# Design review: a minibinder against a TetR family regulator

The target was a TetR family transcriptional regulator from Actinomycetes.

Target sequence: MRSNPERRVALVDAAIEVLARDGARGLTYRAVDEAAGVPIGTATNYFANRDDLLGQASLRIHDRLGPDPAHLDQPPSREFLTKLIRFLRRRLTEDRTGYLALLELRLEATRRPELQQSLTRRVRANLQENLDLHQAAGLPGDRTTALVLYLAIGGLMVEHLTLPDVLDDEPIDELIGTVVRHVIGQSDSTNPSDRTPAAERTPAAGRSQAGQSPGAGSPPEERS

Starting binder sequence: DLDDLSEEELKEEAETPDEEFWVNKLIRARRLYAANPSYKNLYEPLKKRYKKEFFELQRKRKQ

Folding the sequences together gives this model.
């Protein structure tokens, strides 16, 4: 079944396009051959069955949506957040097809336990990597902050990809920045007593202080 | 040991899409460290985690 690695990748990328265009029900060997511009019957040499095709498409999507190490040319720092937001904005606009196909795979996973387990492992790994980068970059907040950011960016992307006019008053790249800044500001203000002004004329030790300004940055956001 | 294998040799160790995912994560972590050695304290824990996941899948397949 292994014959030409470049041909295999082209067929898998075509499968991703079919998923994004037609959903999982439209994903057939014939549709993949047509999308790849190859003779009918080619894809059967590269995929043992439909589950294998879905698995290879899932692997390729996560590979395409993953960070390019050349784009992480700076050590983790507060400036890392700014670079991460810029990267996410570019990714969303440059690989809409990959994100739509990922949504289709997630829906299939609800009916396919092995696919669900595989996707869960991959998404958990990416989330943990984001948590590790958040900590290494010295960003404010904790695991809950990073999780809320992950969920908020995920919801924003789903809305943008499926019902874009719901959010039509702001460009998506500005919304990503707004979400990140809001979540980081909430993590700095999670205790309401931090917002209660301390009496500044009284040097009482240990009482509630005026909250510190939120630090720059939020957890890095990776593919799910 | 996986640390001594080239990227191509690492890819050959994987026989399933799930094993390929973890090998690809290892390769990306290596490239991150090669591009910026200040990432060492992030890279070493990631490498250890990804190797563990790969070996667990490989062990289950070979049973």
């Amino acid at each position: 079944m292994r014959s030409n690695p470049e041909r295999r990748v082209a067929l898998v990328d075509a499968a991703i396009e079919v998923l994004a265009r037609d959903g999982a029900r439209g994903l057939t060997y014939r549709a993949v051959d047509e999308a790849a511009g190859v003779p009918i019957g080619t894809a059967t040499n590269y995929f043992a069955n439909r589950d294998d095709l879905l698995g290879q498409a899932s692997l390729r999507i996560h590979d395409r949506l993953g960070p390019d190490p050349a784009h992480l040319d700076q050590p983790p720092s507060r400036e890392f957040l700014t670079k991460l937001i810029r990267f996410l904005r570019r990714r969303l606009t440059e690989d809409r097809t990959g994100y739509l196909a990922l949504l289709e795979l997630r829906l299939e996973a609800t009916r396919r336990p092995e696919l669900q387990q595989s996707l869960t492992r991959r998404v958990r790994a990416n989330l943990q990597e984001n948590l590790d980068l958040h900590q290494a970059a010295g960003l404010p907040g904790d695991r809950t902050t990073a999780l809320v950011l992950y969920l908020a960016i995920g919801g924003l992307m789903v809305e943008h990809l499926t019902l874009p006019d719901v959010l039509d008053d702001e460009p998506i790249d500005e919304l990503i920045g707004t979400v990140v800044r809001h979540v980081i500001g909430q993590s700095d203000s999670t205790n309401p007593s931090d917002r209660t002004p301390a009496a500044e004329r009284t040097p009482a030790a240990g009482r509630s202080q005026a909250g510190q300004s939120p630090g720059a940055g939020s957890p890095p956001e990776e593919r799910s | 040991d996986l640390d001594d294998l080239s990227e191509e040799e690492l890819k050959e160790e994987a026989e399933t899409p799930d094993e390929e995912f973890w090998v690809n994560k290892l390769i990306r972590a290596r490239r991150l460290y090669a591009a910026n050695p200040s990432y060492k304290n992030l890279y070493e824990p990631l490498k250890k985690r990804y190797k563990k996941e790969f070996f667990e899948l490989q062990r289950k397949r070979k049973q």

All structures and binding outcomes here were computed, and none was measured in an experiment.

## 1. p.Tyr39Arg

The starting design was the first template, the running best on which a variant was built and judged. Its loop residue Tyr39, replaced here by arginine, lay against target Leu72, Gln74, Pro75 and Pro76 and hydrogen-bonded to the Gln74 backbone. The variant was a poorer predicted binder. Arginine kept the hydrogen bond but left Leu72 and Pro76, and the binder shifted. A flexible, charged chain probably covered this nonpolar patch less well than a ring.

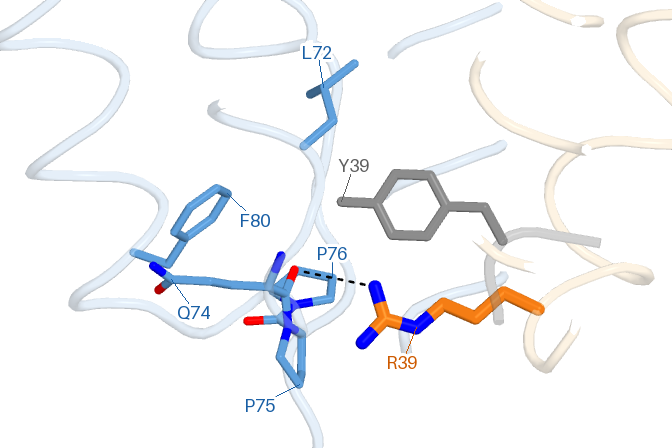
Binder p.Tyr39Arg, with the old side chain gray, the new one orange, and target Leu72, Gln74, Pro75 and Pro76 blue. In every panel, a dashed line is a polar contact in that particular model; some don't hold up in repeat predictions, and the text doesn't count them.

## 2. p.Arg28Lys

In binder helix 2, Arg28 formed a salt bridge with target Asp63, touched Gly66 and hydrogen-bonded to the backbones of Asp63 and Pro67. With lysine there, the modelled interface improved. Lys28 kept only the bond to the Asp63 backbone, while binder Tyr33 gained packing and a hydrogen bond with target Glu129. The smaller side chain may have let the helix settle more favorably. This variant became the template.

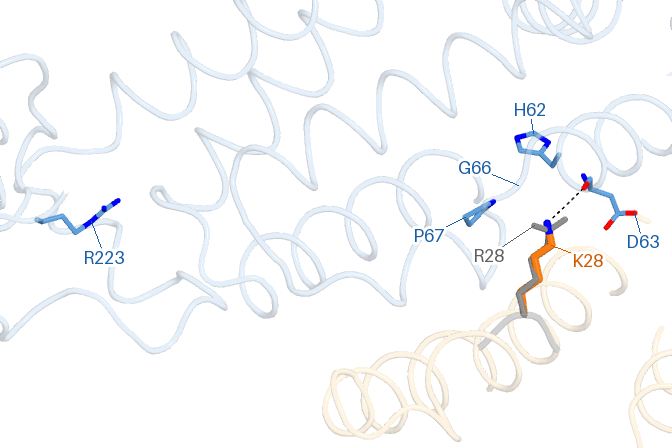
Binder p.Arg28Lys beside target His62, Asp63, Gly66 and Pro67.

## 3. p.Arg49Met/p.Tyr50Phe

Both substitutions fell in binder helix 3, where Arg49 touched target Gln128 and paired with Asp132, and Tyr50 hydrogen-bonded to target Glu129. The variant scored far below the template. Met49 rested against target Ala125 and Gln128 without a salt bridge, and Phe50 found no lasting contact. Removing polar partners from an acidic surface was a plausible cause, although the substitutions' separate effects were unknown.

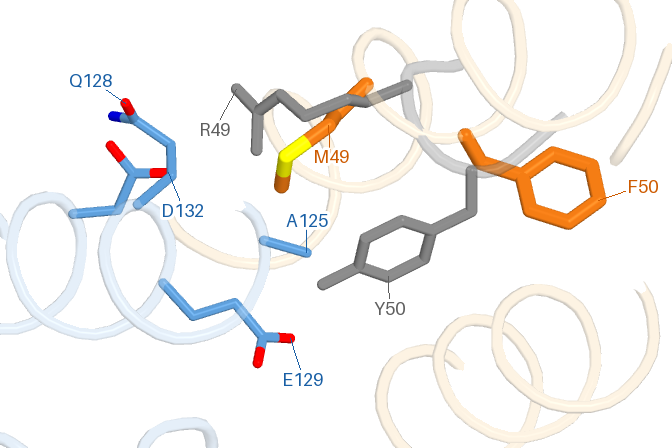
Binder p.Arg49Met/p.Tyr50Phe with target Ala125, Gln128, Glu129 and Asp132.

## 4. p.Phe21Tyr

Phe21, in binder helix 2, sat among target Leu59, His62 and Arg122, and tyrosine added a hydroxyl to its ring. The modelled interface deteriorated. The ring kept its neighbors, but the binder moved, separating its Glu20 from target Leu59 and breaking the bond from its Lys25 to target Asn126. The site seemed to accommodate the hydroxyl only by disturbing nearby contacts.

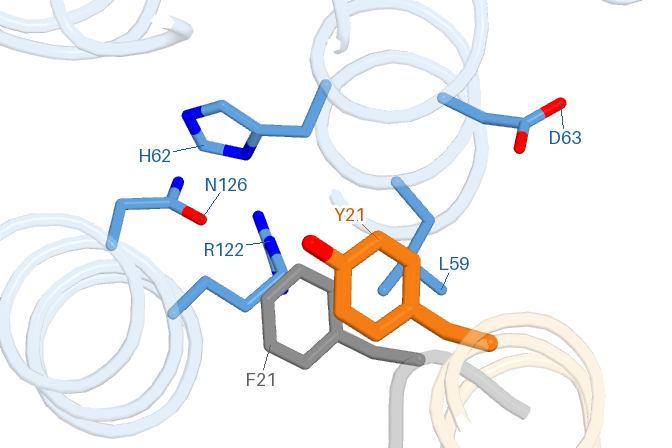
Binder p.Phe21Tyr among target Leu59, His62, Arg122 and Asn126.

## 5. p.Tyr39Arg

Arginine again replaced binder Tyr39, now in the Lys28 template, where the ring touched target Leu72, Pro76 and Leu133. The result was a much poorer predicted binder. Arg39 made only a hydrogen bond to the Leu72 backbone, and binder Tyr33 lost its hold on target Leu72 and Glu129. As before, a backbone bond apparently could not replace aromatic packing.

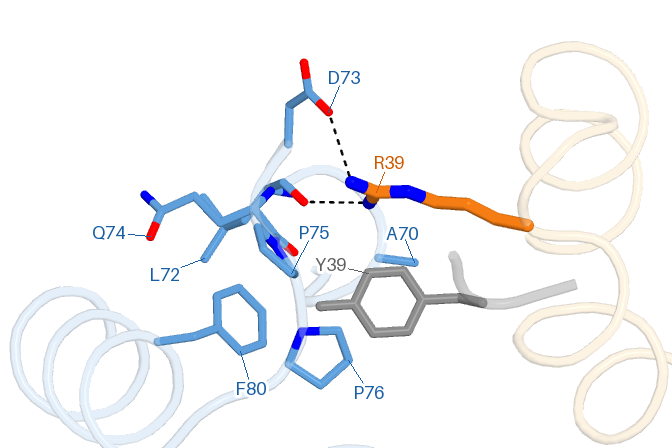
Binder p.Tyr39Arg near target Leu72, Asp73, Gln74, Pro75 and Pro76.

## 6. p.Phe21Gln/p.Asn24Leu

In binder helix 2, glutamine replaced the Phe21 ring that met target Leu59, His62 and Arg122, and leucine replaced Asn24, which only grazed Leu59. This pair scored far below the template. The binder could not be placed reliably, so no new contacts could be read. Loss of the ring was a likely cause, though this variant did not isolate it.

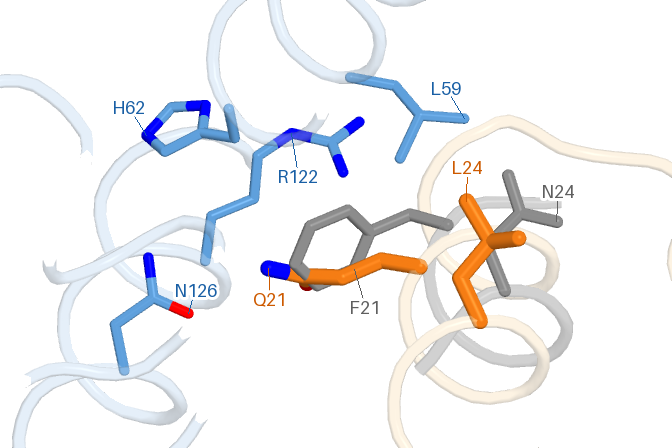
Binder p.Phe21Gln/p.Asn24Leu with target Leu59, His62, Arg122 and Asn126.

## 7. p.Tyr33His/p.Leu42Phe

Binder Tyr33, in helix 2, contacted target Leu72 and hydrogen-bonded to Glu129, while binder Leu42, in helix 3, nestled against target Asp132, Leu133 and Ala136. With histidine and phenylalanine in their places, the modelled interface deteriorated sharply. His33 had no stable partner, Phe42 reached only Leu133, and the binder was displaced. Histidine may have been too short, phenylalanine too bulky, or both.

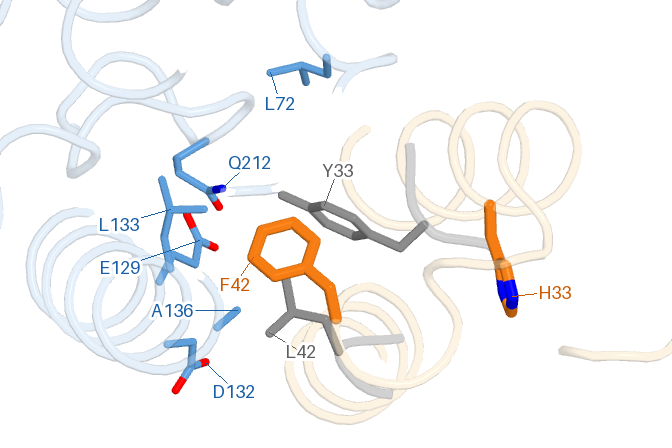
Binder p.Tyr33His/p.Leu42Phe with target Leu72, Glu129, Asp132, Leu133 and Ala136.

## 8. p.Leu32Met

Leu32, in binder helix 2, leaned on Pro69 and Leu72 of the target loop. Methionine made the design a poorer predicted binder. It retained Leu72 but not Pro69, while binder Tyr39 gained a bond to the target Gln74 backbone. Methionine's greater flexibility may have carried a cost, but these small contact changes did not settle the cause.

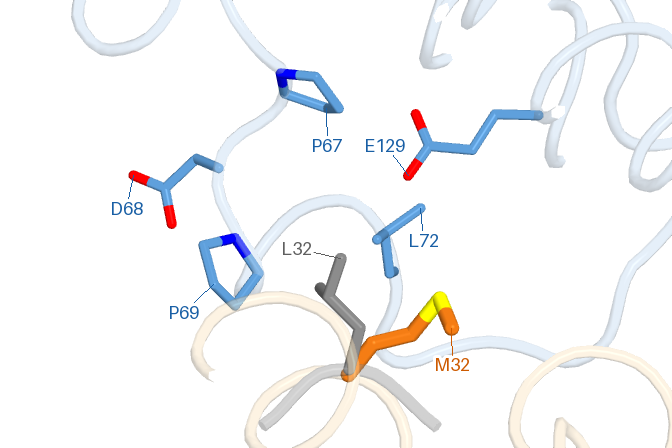
Binder p.Leu32Met beside target Pro67, Asp68, Pro69 and Leu72.

## 9. p.Leu57Val

Valine replaced Leu57 of binder helix 3, which only brushed target Arg121. The variant scored far below the template. Val57 was just as marginal at the interface, so local contacts did not explain the drop. Farther away, binder Leu32 left target Pro69, and binder Tyr33 lost target Leu72 and its bond to Glu129. Valine's weaker helix preference may have contributed.

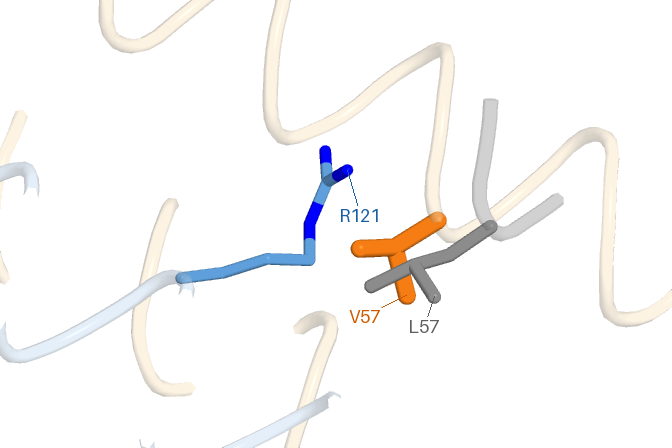
Binder p.Leu57Val near target Arg121.

## 10. p.Phe21Val

Binder Phe21, in contact with target Leu59, His62 and Arg122, was shortened to valine. This gave a far poorer predicted binder, with no trustworthy placement on the target. Because nothing else had changed, the result suggested that a small hydrophobic group was insufficient and that the ring's size and shape anchored the binder.

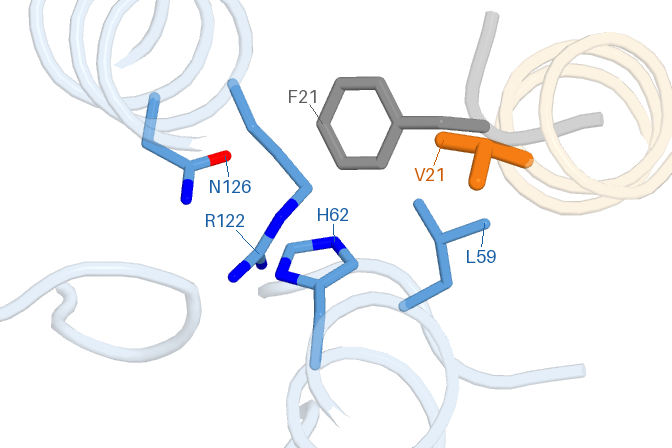
Binder p.Phe21Val with target Leu59, His62, Arg122 and Asn126.

## 11. p.Glu53Tyr

Glu53, in binder helix 3, formed a salt bridge with target Arg121. When tyrosine took its place, the modelled interface deteriorated greatly. Tyr53 did not engage the target consistently. Binder Asp18 picked up Arg121, but binder Lys25 and Tyr33 lost their hydrogen bonds to the target. Arg121 probably needed an acidic partner on helix 3.

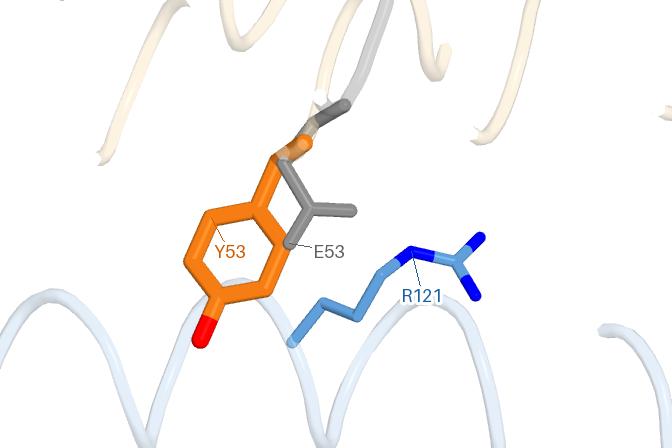
Binder p.Glu53Tyr with target Arg121.

## 12. p.Tyr39Met/p.Glu56Gln

Binder Tyr39 covered target Leu72, Pro76 and Leu133, and Glu56, in binder helix 3, paired with target Arg121. Replacing them with methionine and glutamine gave a poorer predicted binder. Met39 touched only Pro76, Gln56 held Arg121 through a hydrogen bond, and the binder changed position. Either reduced loop coverage or the missing charge could have been responsible.

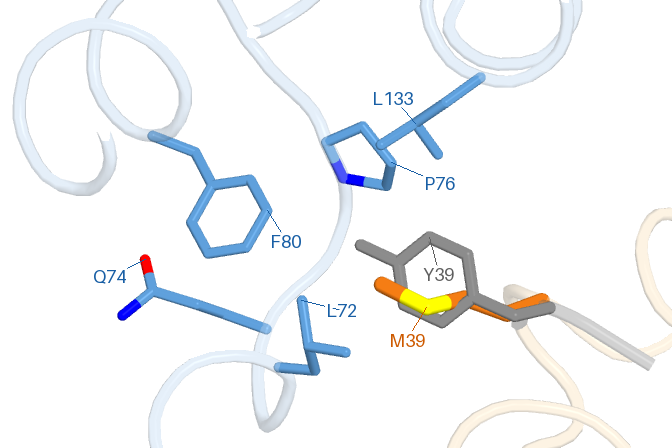
Binder p.Tyr39Met with target Leu72, Gln74, Pro76 and Leu133.

## 13. p.Leu32Met/p.Leu46His

Methionine again replaced binder Leu32, next to target Pro69 and Leu72, while histidine replaced Leu46 of binder helix 3, which skimmed target Glu129 and Asp132. The variant scored about level with the template and was not carried forward. Met32 kept both loop contacts this time, and His46 lay against both acids and hydrogen-bonded to Asp132. That polar contact may have offset the cost seen with methionine alone.

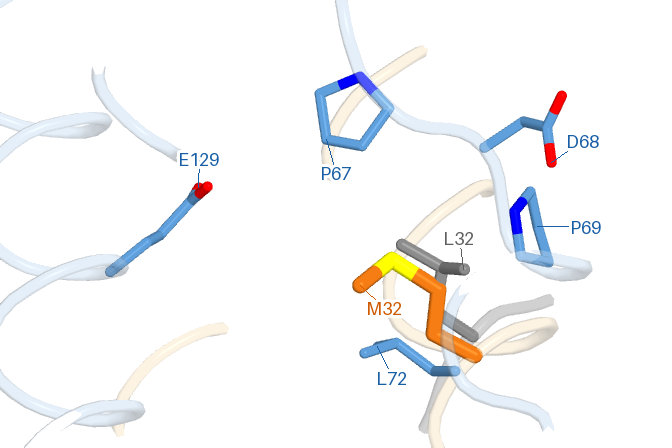
Binder p.Leu32Met with target Pro69, Leu72 and Glu129.

## 14. p.Asn24Leu/p.Arg49Ile

Binder Asn24 lay at the edge of target Leu59, and binder Arg49 met target Gln128 and formed a salt bridge with Asp132. With leucine and isoleucine there, predicted binding was essentially unchanged, and the template stayed. Leu24 made fuller contact with Leu59, while Ile49 kept Gln128 but lost the bridge. A gain and a loss may have cancelled, or neither mattered much.

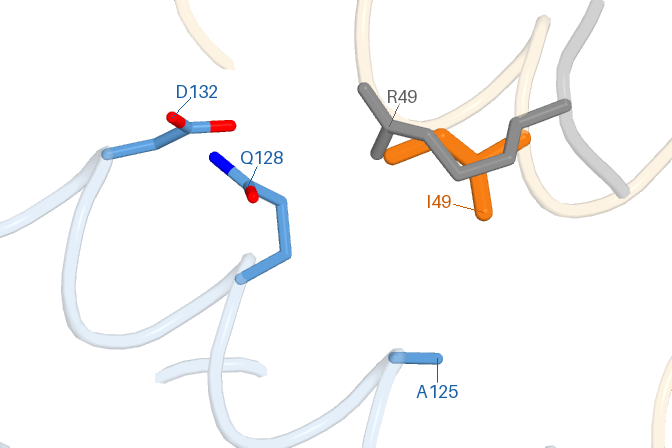
Binder p.Arg49Ile beside target Ala125, Gln128 and Asp132.

## 15. p.Phe21Met

Methionine replaced the binder's Phe21 ring between target Leu59, His62 and Arg122. The design scored below the template. Met21 contacted only Arg122, and binder Asp18 moved its salt bridge from target Arg122 to Arg121. A long nonpolar chain seemed enough to keep the binder placed, but could not span the site as phenylalanine had.

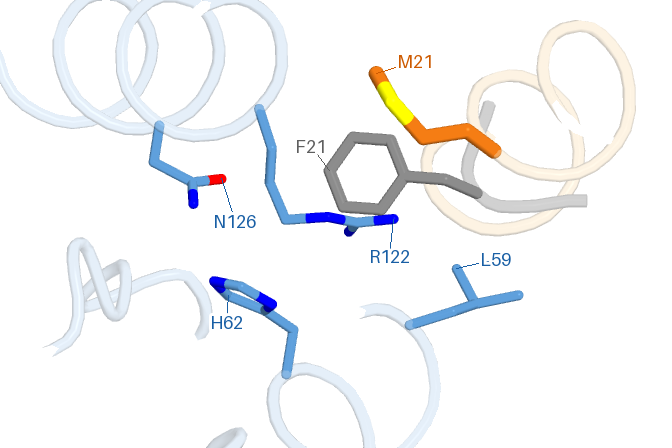
Binder p.Phe21Met among target Leu59, His62, Arg122 and Asn126.

## 16. p.Asp18His

Near the start of binder helix 2, Asp18 hydrogen-bonded to target Ser118 and paired with Arg122. The modelled interface deteriorated on its substitution by histidine. His18 gave up both interactions for contact with target Leu59, and the binder shifted, losing the bond between its Lys25 and target Asn126. The carboxylate had probably helped align the helix against this basic patch.

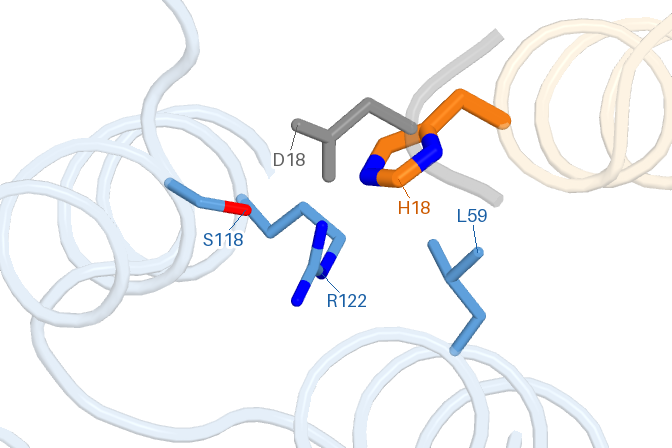
Binder p.Asp18His with target Leu59, Ser118 and Arg122.

## 17. p.Trp22Phe

Trp22, in binder helix 2, rested on target Arg121 and Ala125. Phenylalanine there produced a better predicted binder. It preserved both contacts, while binder Asp18 added a salt bridge to Arg121, binder Leu57 closed against that arginine, and binder Ser38 reached target Pro75. The smaller ring may have left more room for other partners around Arg121. The substitution joined Lys28 in the template.

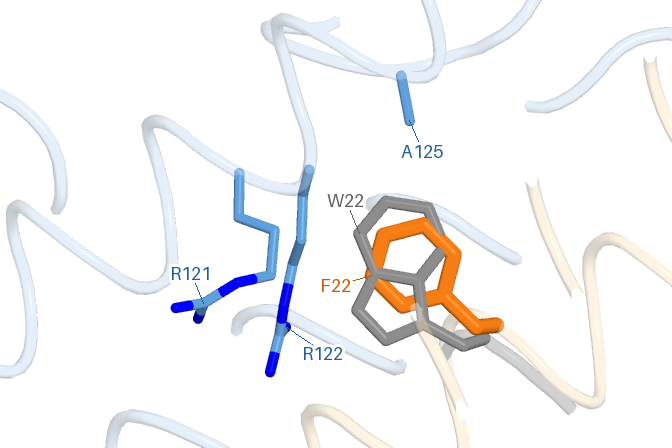
Binder p.Trp22Phe beside target Arg121, Arg122 and Ala125.

## 18. p.Leu32Phe/p.Pro45Ile

Phenylalanine replaced binder Leu32, which touched target Pro69 and Leu72, and isoleucine replaced Pro45 of binder helix 3, which had no persistent target contact. The variant scored above the template and succeeded it. Phe32 met Leu72, and Ile45 only just reached target Asp132. The binder repositioned, bringing its Pro17, Asn36 and Tyr39 against target Gln56, Leu72 and Ala136, respectively. Its loop released target Pro75 and Pro76, and its Tyr33 lost the bond to target Glu129. The larger ring or a more regular helix without proline might have favored this arrangement, but neither was tested alone.

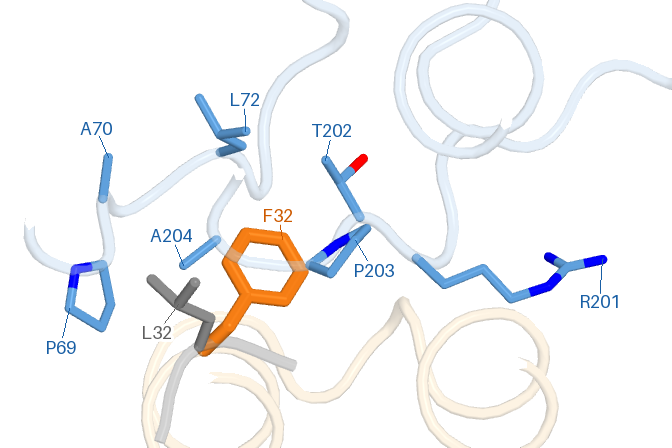
Binder p.Leu32Phe near target Pro69, Ala70 and Leu72.

## The resulting design

The best design was variant 18, carrying p.Trp22Phe/p.Arg28Lys/p.Leu32Phe/p.Pro45Ile. It was a far better predicted binder than the start, and its interface was modelled with confidence.

Final binder sequence: DLDDLSEEELKEEAETPDEEFFVNKLIKARRFYAANPSYKNLYEILKKRYKKEFFELQRKRKQ

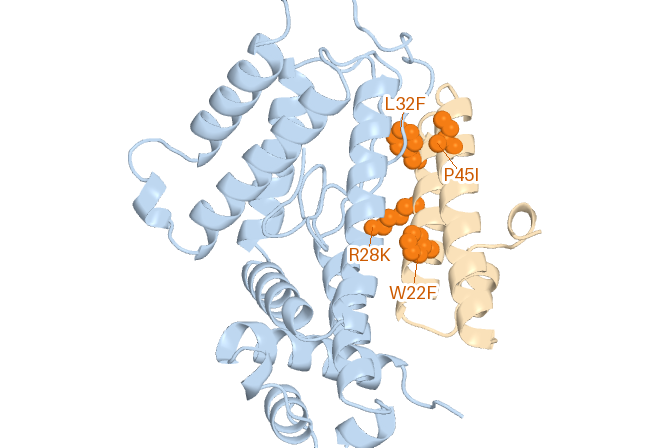
The whole final complex, with the target pale blue, the binder pale orange and the substituted side chains as orange spheres.

## What the predictions favored

The predictions favored phenylalanine at binder position 21, against target Leu59, His62 and Arg122, and tyrosine at position 39, against target Leu72. Every variant that replaced either ring scored lower. Phenylalanine was preferred to tryptophan at position 22, over target Arg121 and Ala125. Binder Phe32 added packing at target Leu72, as did binder Leu42 at target Leu133 and Ala136.

Around these contacts, the favored design matched the target's charges. Binder Asp18 and Glu53 faced the basic patch of target Arg121 and Arg122, while binder Lys25 and Tyr50 engaged target Glu129. Binder Arg49 paired with target Asp132, although isoleucine was tolerated there alongside p.Asn24Leu. Lysine was preferred to arginine at position 28, despite making less direct contact.

The changes to avoid in the binder, on these predictions, were shrinking or adding polarity to Phe21, trading Tyr39 for a flexible chain, removing the acids at 18 or 53, and introducing Met32 or Val57 alone. The pairs p.Tyr33His/p.Leu42Phe and p.Arg49Met/p.Tyr50Phe were also strongly disfavored.